DinB family protein, from Ignavibacteriota (the sequence may be one domain of it)
Target sequence: MNIQSAIISFQSNIHVFQNLTSAYPEDFIKWKPSPDKWCLLEVINHLYDEERDDFRDRLKHILEGNTEWAPIHPSAWVIERKYIEKDFQESLNNFIYERKQSIDWLNTIDDSDLDKTVSHPKFGDFNARQMLVSWLAHDILHIRQILRLQYLYLESTIKPLTIDYAGGW
Starting minibinder sequence: MFDPDDLGDQMIKLIDANLEKFSPEQQEQYKKFLEEIKDLKGLKRSVAVERFVEKVLGLSFDELIFVLR

Computed backbone of the complex, before any changes:
């Protein structure tokens, strides 16, 4: 994965997230398939926090030869930062803004800079290209999560009809 | 981390694979902890495991995910 291909994918994913989150009823935004699952609003705020506090930040640190990044708490943040209480449109706008800042920053990086590796005293080696690829995969995993929410929401709203003819998730 | 709702079980798998690296007391606390959370699912389960790892095993989330992998 080179830097330009990654930037194209991150740019394309702005449209994917916007399209996946458009035109749904208000009750879908906070809908959960069960009390222990995430809703769309929680997923979007997770993306916002992981953009700033994980992937972009840690990639910057690696490129600077620095391993003094803050710890992350992906599960605890959902509850402690009260994602469910946030405004959805503001949350989506915040994530898209930060993604655009990430792309602007990534455009300042030469592809050869991605060969940089730092040795964290506790966590071992971190390679910049590996962090970039993991960041791309993180988008894909959460796009899949949103699609699953949409599938389960559809199933929940059409009773007594079923979606069995299409197959299961 | 393919499904954030399964993160708790992923962390448990990492702890199980490395159980001998923890003290006998930590191992006993872990067994009791697993019984306490047996009915928790999804996010509630993930939060409980993340906190146990930090408080009892003395590992940050990063240490669990990147060092014990």
């Amino acid at each position: 994965m080179n830097i330009q291909s990654a930037i194209i994918s991150f740019q394309s994913n702005i449209h994917v997230f916007q399209n996946l989150t458009s035109a749904y009823p208000e009750d879908f935004i906070k809908w959960k398939p069960s009390p222990d699952k995430w809703c769309l609003l929680e997923v979007i705020n997770h993306l916002y926090d992981e953009e700033r506090d994980d992937f972009r930040d840690r990639l910057k640190h690696i490129l600077e030869g620095n391993t003094e990044w803050a710890p992350i708490h992906p599960s605890a943040w959902v509850i402690e930062r009260k994602y469910i209480e946030k405004d959805f449109q503001e949350s989506l706008n915040n994530f898209i803004y930060e993604r655009k800042q990430s792309i602007d920053w990534l455009n300042t990086i030469d592809d050869s800079d991605l060969d940089k590796t730092v040795s964290h005293p506790k966590f071992g080696d971190f390679n910049a290209r590996q962090m970039l690829v993991s960041w791309l995969a993180h988008d894909i995993l959460h796009i899949r999560q949103i699609l699953r929410l949409q599938y389960l929401y559809l199933e929940s709203t059409i009773k007594p009809l079923t979606i069995d003819y299409a197959g299961g998730w | 981390m393919f499904d954030p709702d399964d993160l708790g079980d992923q962390m448990i798998k990492l702890i199980d694979a490395n159980l001998e690296k923890f003290s006998p007391e930590q191992q006993e606390q872990y067994k009791k902890f697993l019984e306490e959370i047996k009915d928790l699912k999804g996010l509630k389960r993930s939060v409980a495991v993340e906190r146990f790892v930090e408080k009892v095993l003395g590992l940050s989330f990063d240490e669990l995910i990147f060092v014990l992998r």

Everything described here, structures and outcomes alike, was computed by models, and none of it has been checked in the laboratory.

The first variant carried the change D5F. D5 sat in the binder's N-terminal loop, where its acid lay against the target's K37 and formed a salt bridge with it. The change was predicted to be neutral, so the starting design remained the incumbent. F5 lay across the target's D36, K37 and W38. Nearby, the binder's D3 exchanged a salt bridge with R148 for a hydrogen bond to W38, and L43 lost its backbone hydrogen bond with D36. The wider aromatic contact may have roughly paid for the lost charge pairing.

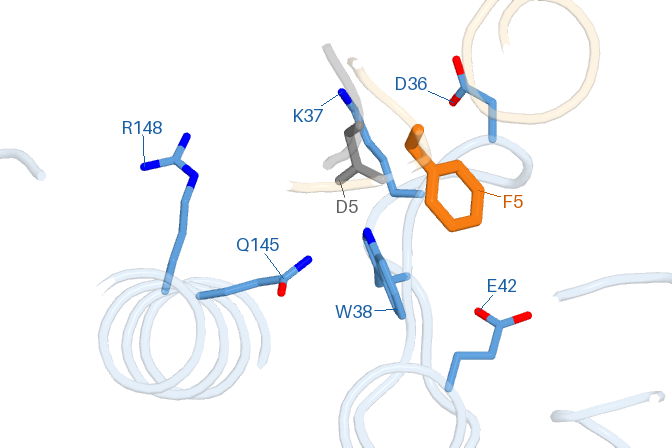
D5F in close-up, with the old side chain in gray, the new one in orange and target residues including K37 and W38 in blue. Here and below, any dashes link polar atoms that lie close in one sampled model; a bond that most other predictions lack is treated as absent in the text.

The next variant, F66W, altered the last helix of the binder, close to its C-terminus. F66 rested against the target's F126, a strand residue. By the model, the variant was more likely to bind, and W66 became part of the incumbent. The tryptophan still covered F126, also reached Q130 and M131, and its side chain hydrogen-bonded to the backbone of D125. Contacts at the other end of the binder, from F2 to L141 and from D3 to R148, disappeared. A likely reason for the gain is that tryptophan offers a larger aromatic surface than phenylalanine, plus a polar N–H.

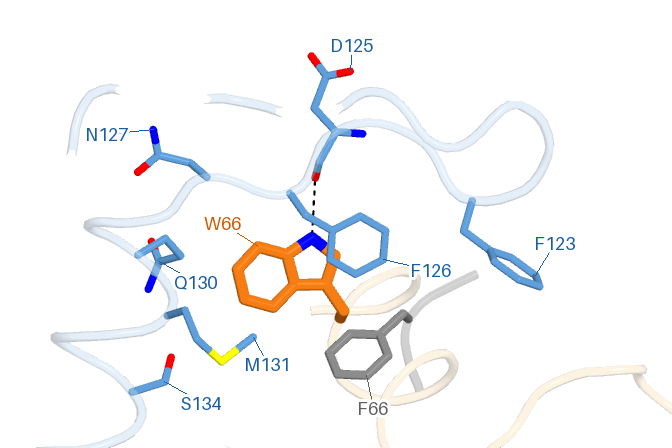
F66W in close-up, beside the target's D125, F126, Q130 and M131.

E54W came next, in the third helix. E54 made a hydrogen bond to the target's H73, in a loop. Computed binding went up, and the incumbent now held W54 as well as W66. W54 lay against P71 and H73, giving up the hydrogen bond for broad contact. Elsewhere, D5 gained a hydrogen bond to Q145 and D6 a salt bridge with K37, while F61 moved away from I72, and L59 and V67 from F123. Proline and histidine both offer surfaces that a large aromatic ring can cover, which probably suited tryptophan better than a charged, flexible glutamate.

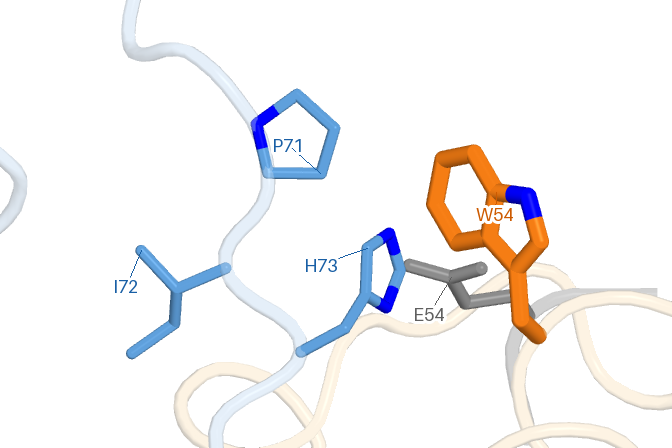
E54W in close-up, beside the target's P71, I72 and H73.

L43A shortened a side chain at the start of the third helix. L43 reached the target's S75, V78 and I79, while its backbone hydrogen-bonded with that of D36. The variant was expected to be a weaker binder, and the incumbent stood. A43 kept the backbone bond but lost the side-chain contacts with all three residues. D5 also lost its hydrogen bond to Q145, and L59 gained a contact with K122. The simplest inference is that alanine was too short to fill the greasy space beside V78 and I79.

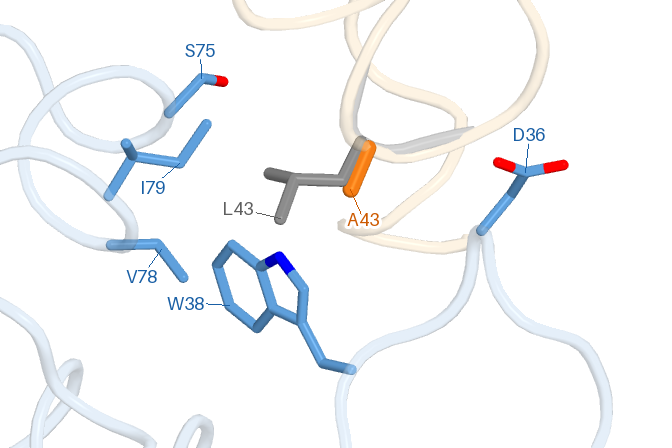
L43A in close-up, beside the target's D36, S75, V78 and I79.

In the following variant, E63Y, an acid in the last helix became an aromatic residue. E63 lay over the target's K122 and F123 and formed a salt bridge with K122. The change was predicted to be strongly deleterious, leaving the incumbent as it was. Y63 touched F123 and F126 but no longer paired with K122. G58 lost its backbone hydrogen bond to K122, and W66 lost its side-chain bond to the backbone of F123, although D62 gained a hydrogen bond to the target's W69. Tyrosine brought aromatic contact but no negative charge for the lysine, which may account for part of the drop.

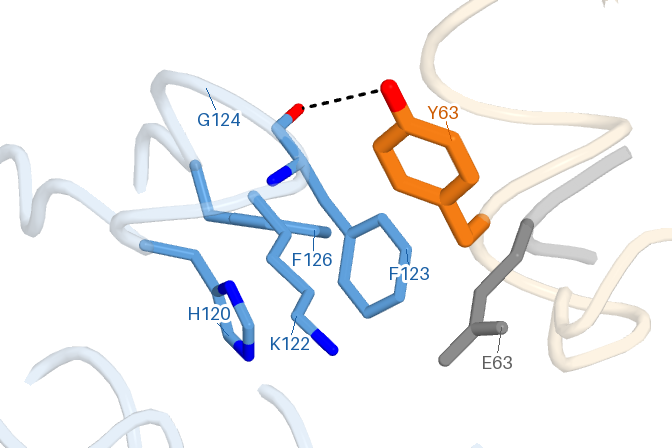
E63Y in close-up, beside the target's K122, F123 and F126.

D5V returned to the N-terminal loop. In the incumbent, D5 lay beside the target's K37 and W38, and its side chain hydrogen-bonded to the backbone of W38 and to Q145. Computed binding went down, so D5 stayed. V5 still touched K37, W38 and Q145, but made neither hydrogen bond, and K41 of the binder let go of D36. Valine cannot replace the polar contacts of aspartate, and it is smaller than the phenylalanine tried here earlier. That may be why it fared less well, though the two changes were tested in different backgrounds.

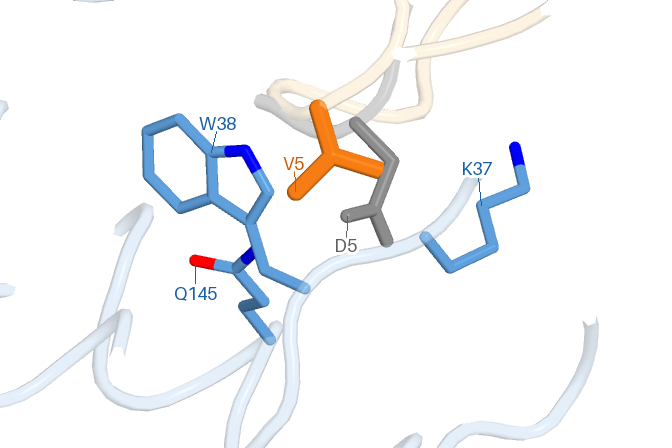
D5V in close-up, beside the target's K37, W38 and Q145.

W66M put a flexible, unbranched side chain where the incumbent had tryptophan. W66 now covered the target's F123, F126 and Q130 and hydrogen-bonded to the backbone of F123. By the model, the variant was less likely to bind, and W66 was kept. M66 touched only F126. F61 picked up contacts with I72, including a backbone hydrogen bond, and V67 moved onto F123, while D6 lost its salt bridge with K37. Methionine is greasy but lacks both the aromatic face and the N–H of tryptophan, a plausible cause of the loss.

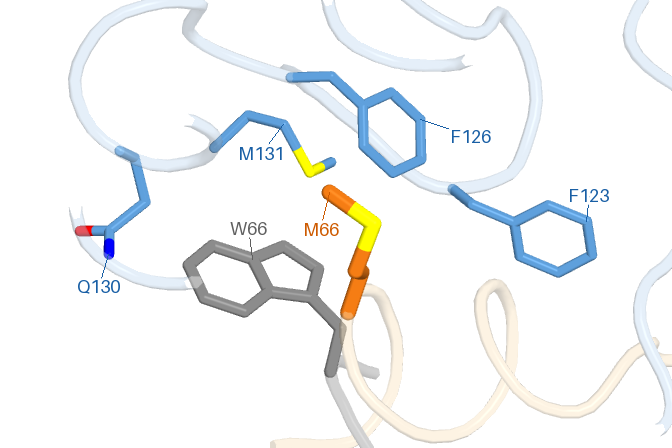
W66M in close-up, beside the target's F123, F126 and Q130.

W66L tested a branched aliphatic residue at the same position, against the same contacts with F123, F126 and Q130. It too was expected to be a weaker binder than the incumbent, which did not change. L66 kept only F126. F61 and V67 shifted towards I72 and F123 much as they had with methionine, but G58 lost its backbone hydrogen bond to K122, D62 its contact with F123, and E63 its packing against K122. Leucine is smaller than tryptophan and has no polar group to hydrogen-bond, so the same explanation fits.

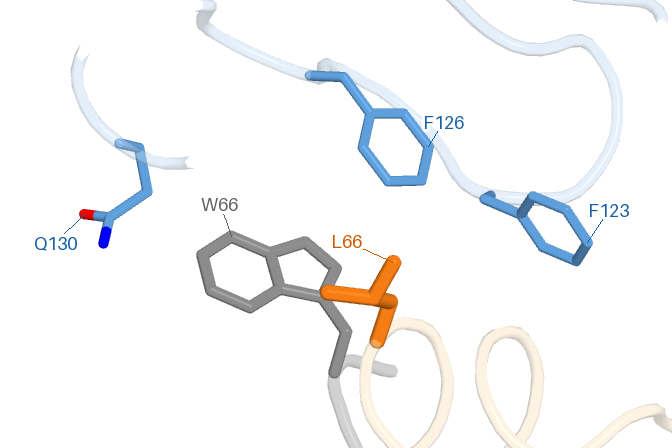
W66L in close-up, beside the target's F123, F126 and Q130.

L59M changed a loop residue just before the last helix. L59 made only glancing contact with the target's K122. The model rated the change neutral, and the incumbent kept its leucine. M59 had no lasting contact with the target. In the same model, G58 lost its backbone hydrogen bond to K122, and E63 lost its salt bridge with that lysine. The similar size and greasiness of leucine and methionine fit a neutral result, but the contacts do not explain why the losses around K122 cost nothing here.

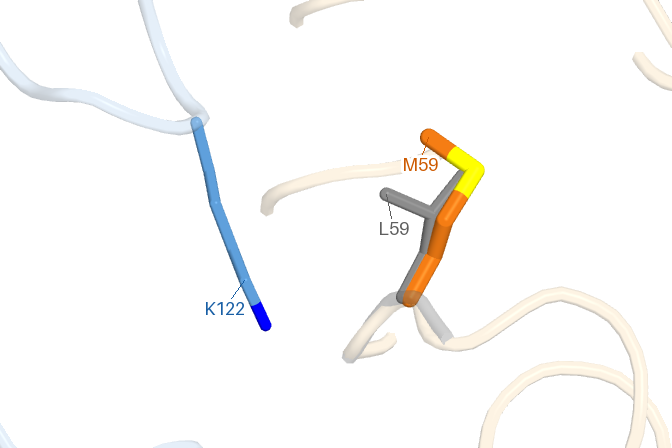
L59M in close-up, beside the target's K122.

F61K placed a positive charge at the start of the last helix. F61 lay against the target's P74. The change was predicted to be deleterious, and the incumbent was retained. K61 still touched P74, and the surroundings rearranged: D3 and D5 formed salt bridges with K37, and L7 reached P74, while V47 lost A76 and R51 lost its salt bridge with E80. A likely reason is that lysine's charged, flexible chain covers proline less well than a phenylalanine ring does.

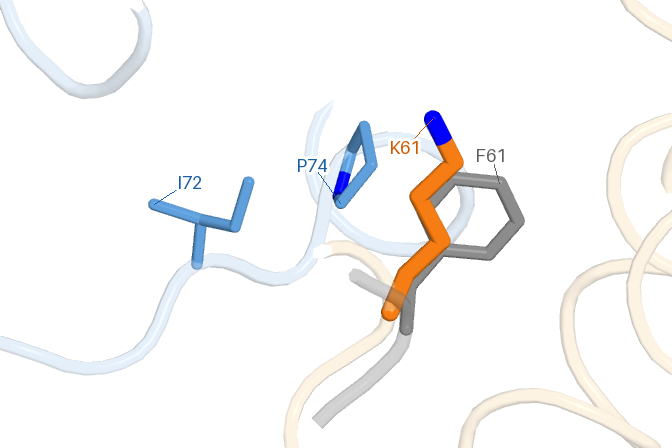
F61K in close-up, beside the target's I72 and P74.

E63Q removed the charge at position 63 while nearly keeping the side chain's size. E63 had its salt bridge with the target's K122 and its contacts with K122 and F123. The variant was expected to be a weaker binder, so the glutamate remained. Q63 touched F123 alone. L59 gained F123 and F61 gained I72, but D5 lost its hydrogen bond to Q145, G58 its backbone bond to K122, and D62 its contact with F123. With size almost unchanged, the missing negative charge beside K122 is the likeliest cause.

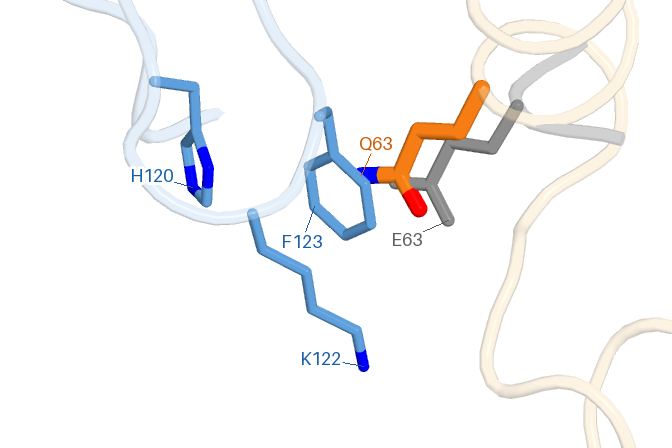
E63Q in close-up, beside the target's K122 and F123.

V47L made a side chain in the middle of the third helix slightly longer. V47 sat against the target's S75 and A76. Computed binding went down sharply, and V47 stayed in the incumbent. Yet L47 touched the same two residues, and the neighboring S46 even gained a hydrogen bond to S75. The listed contacts do not explain so large a drop. Leucine's extra bulk may have fitted poorly in a tight spot, but that is only a guess.

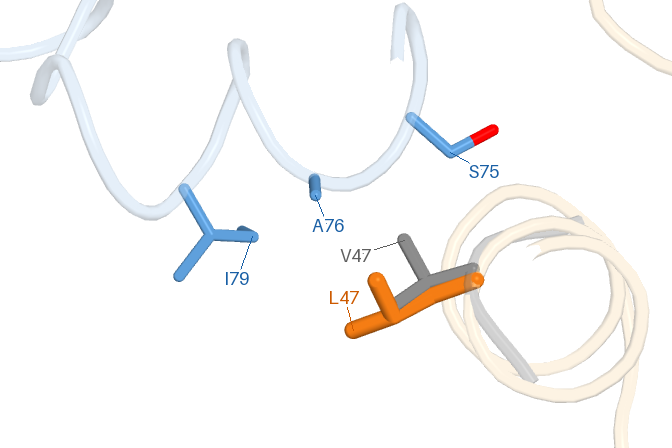
V47L in close-up, beside the target's S75, A76 and I79.

D62W replaced an acid in the last helix with the largest side chain. D62 formed a salt bridge with the target's R58 and touched I72 and F123, though it also lay near D54, which carries the same charge. The change was predicted to be strongly deleterious, and the incumbent was left alone. W62 kept I72 but lost the pairing with R58. E63 came away from K122, and W66 lost its hydrogen bond to the backbone of F123, despite new contacts from F61, W66 and V67. Losing the acid that balanced R58 probably hurt, with the disturbed neighbors perhaps adding to it.

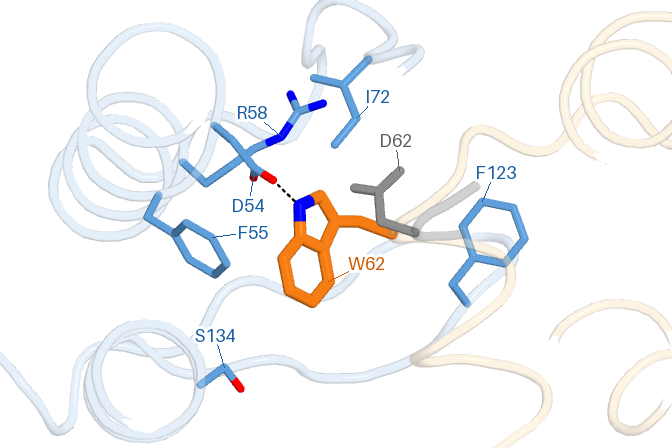
D62W in close-up, beside the target's D54, R58, I72 and F123.

P4F altered the N-terminal loop next to D5. P4 touched the target's H142 and Q145. The variant was expected to be a stronger binder and became the incumbent, now with F4, W54 and W66. F4 kept both contacts and added L141, while D5 lost its hydrogen bond to Q145. Phenylalanine's larger, greasy ring offers more to a leucine than proline does, a reasonable explanation for the gain.

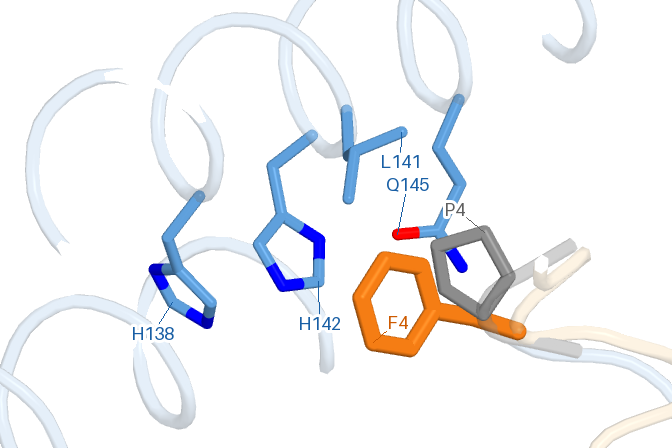
P4F in close-up, beside the target's H138, L141, H142 and Q145.

E63V tried a small aliphatic residue where E63 paired with the target's K122 and lay over F123. By the model, this variant was less likely to bind, and the incumbent held. V63 touched F123 only. F4 gained H138, L59 gained F123, and F61 formed a backbone hydrogen bond with I72. Against that, G58 lost its bond to K122, D62 its contact with F123, and W66 its bond to the backbone of F123. As with tyrosine and glutamine, no negative charge was left to face the lysine.

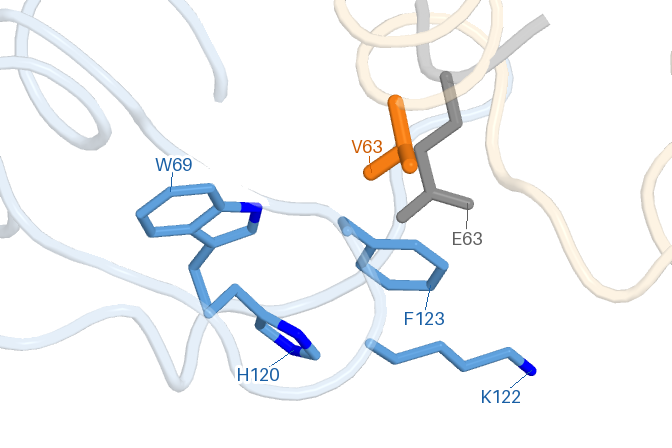
E63V in close-up, beside the target's W69, K122 and F123.

G42P changed the loop residue just before the third helix. G42 only grazed the target's D36. The change was predicted to be strongly deleterious, so the glycine stayed. P42 did gain contact with D36, but F4 lost Q145, L43 lost S75, and E63 lost its salt bridge with K122. Proline is far more rigid than glycine, so it may have disturbed how the loop and the helix after it were held.

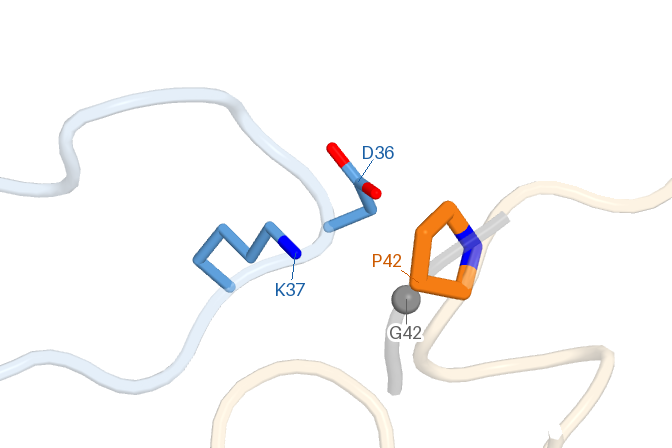
G42P in close-up, beside the target's D36 and K37.

K32E reversed a charge in the second helix. K32 had no lasting contact with the target. The model called the change neutral, and the incumbent kept its lysine. E32 had no contact either, and no other contact shifted, which fits a position facing away from the interface.

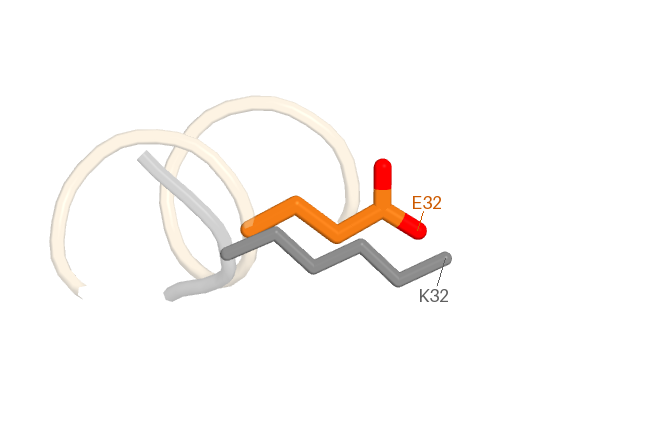
K32E in close-up, with no target residue near enough to be drawn.

The best design overall was therefore the one carrying F66W, E54W and P4F, and its computed binding was far above that of the starting design.
Final minibinder sequence: MFDFDDLGDQMIKLIDANLEKFSPEQQEQYKKFLEEIKDLKGLKRSVAVERFVWKVLGLSFDELIWVLR

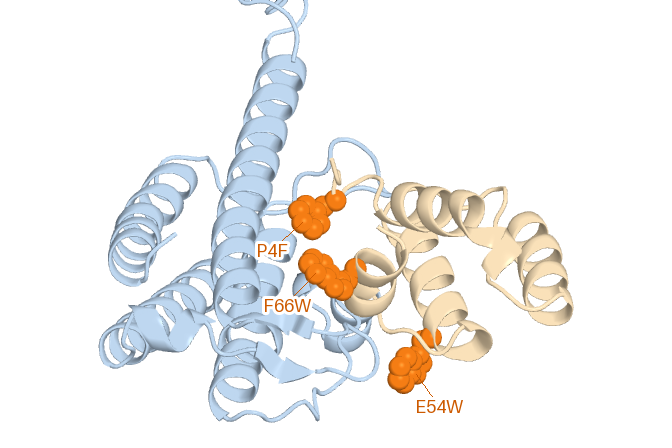
The whole final complex, with the target in pale blue, the binder in pale orange and the side chains that differ from the start as orange spheres.

The predictions favor a binder that sets large aromatic rings on this target's exposed greasy and ring-bearing patches. Position 66 wants tryptophan over F123 and F126, since phenylalanine, methionine and leucine all fared worse. Tryptophan at 54 suits P71 and H73, and phenylalanine at 4 suits L141 and H142, though each rests on a single comparison. Position 61 favors phenylalanine over lysine against P74, and 43 needs leucine's reach towards V78 and I79.

Acids belong near the target's basic residues: glutamate at 63 by K122, where tyrosine, glutamine and valine all lost out, and aspartate at 62 by R58. Contacts alone are an imperfect guide, because L59M lost the K122 salt bridge at no predicted cost. At position 5, aspartate beat valine but only matched phenylalanine, in an earlier background. E50 and R51 also touch the target, at S75, A76 and E80, but were never varied.

What to avoid is extra bulk at 47, proline at 42, and trading the acids at 62 and 63 for greasy or aromatic residues. Changes at 59 and 32 mattered little in the one substitution tried at each.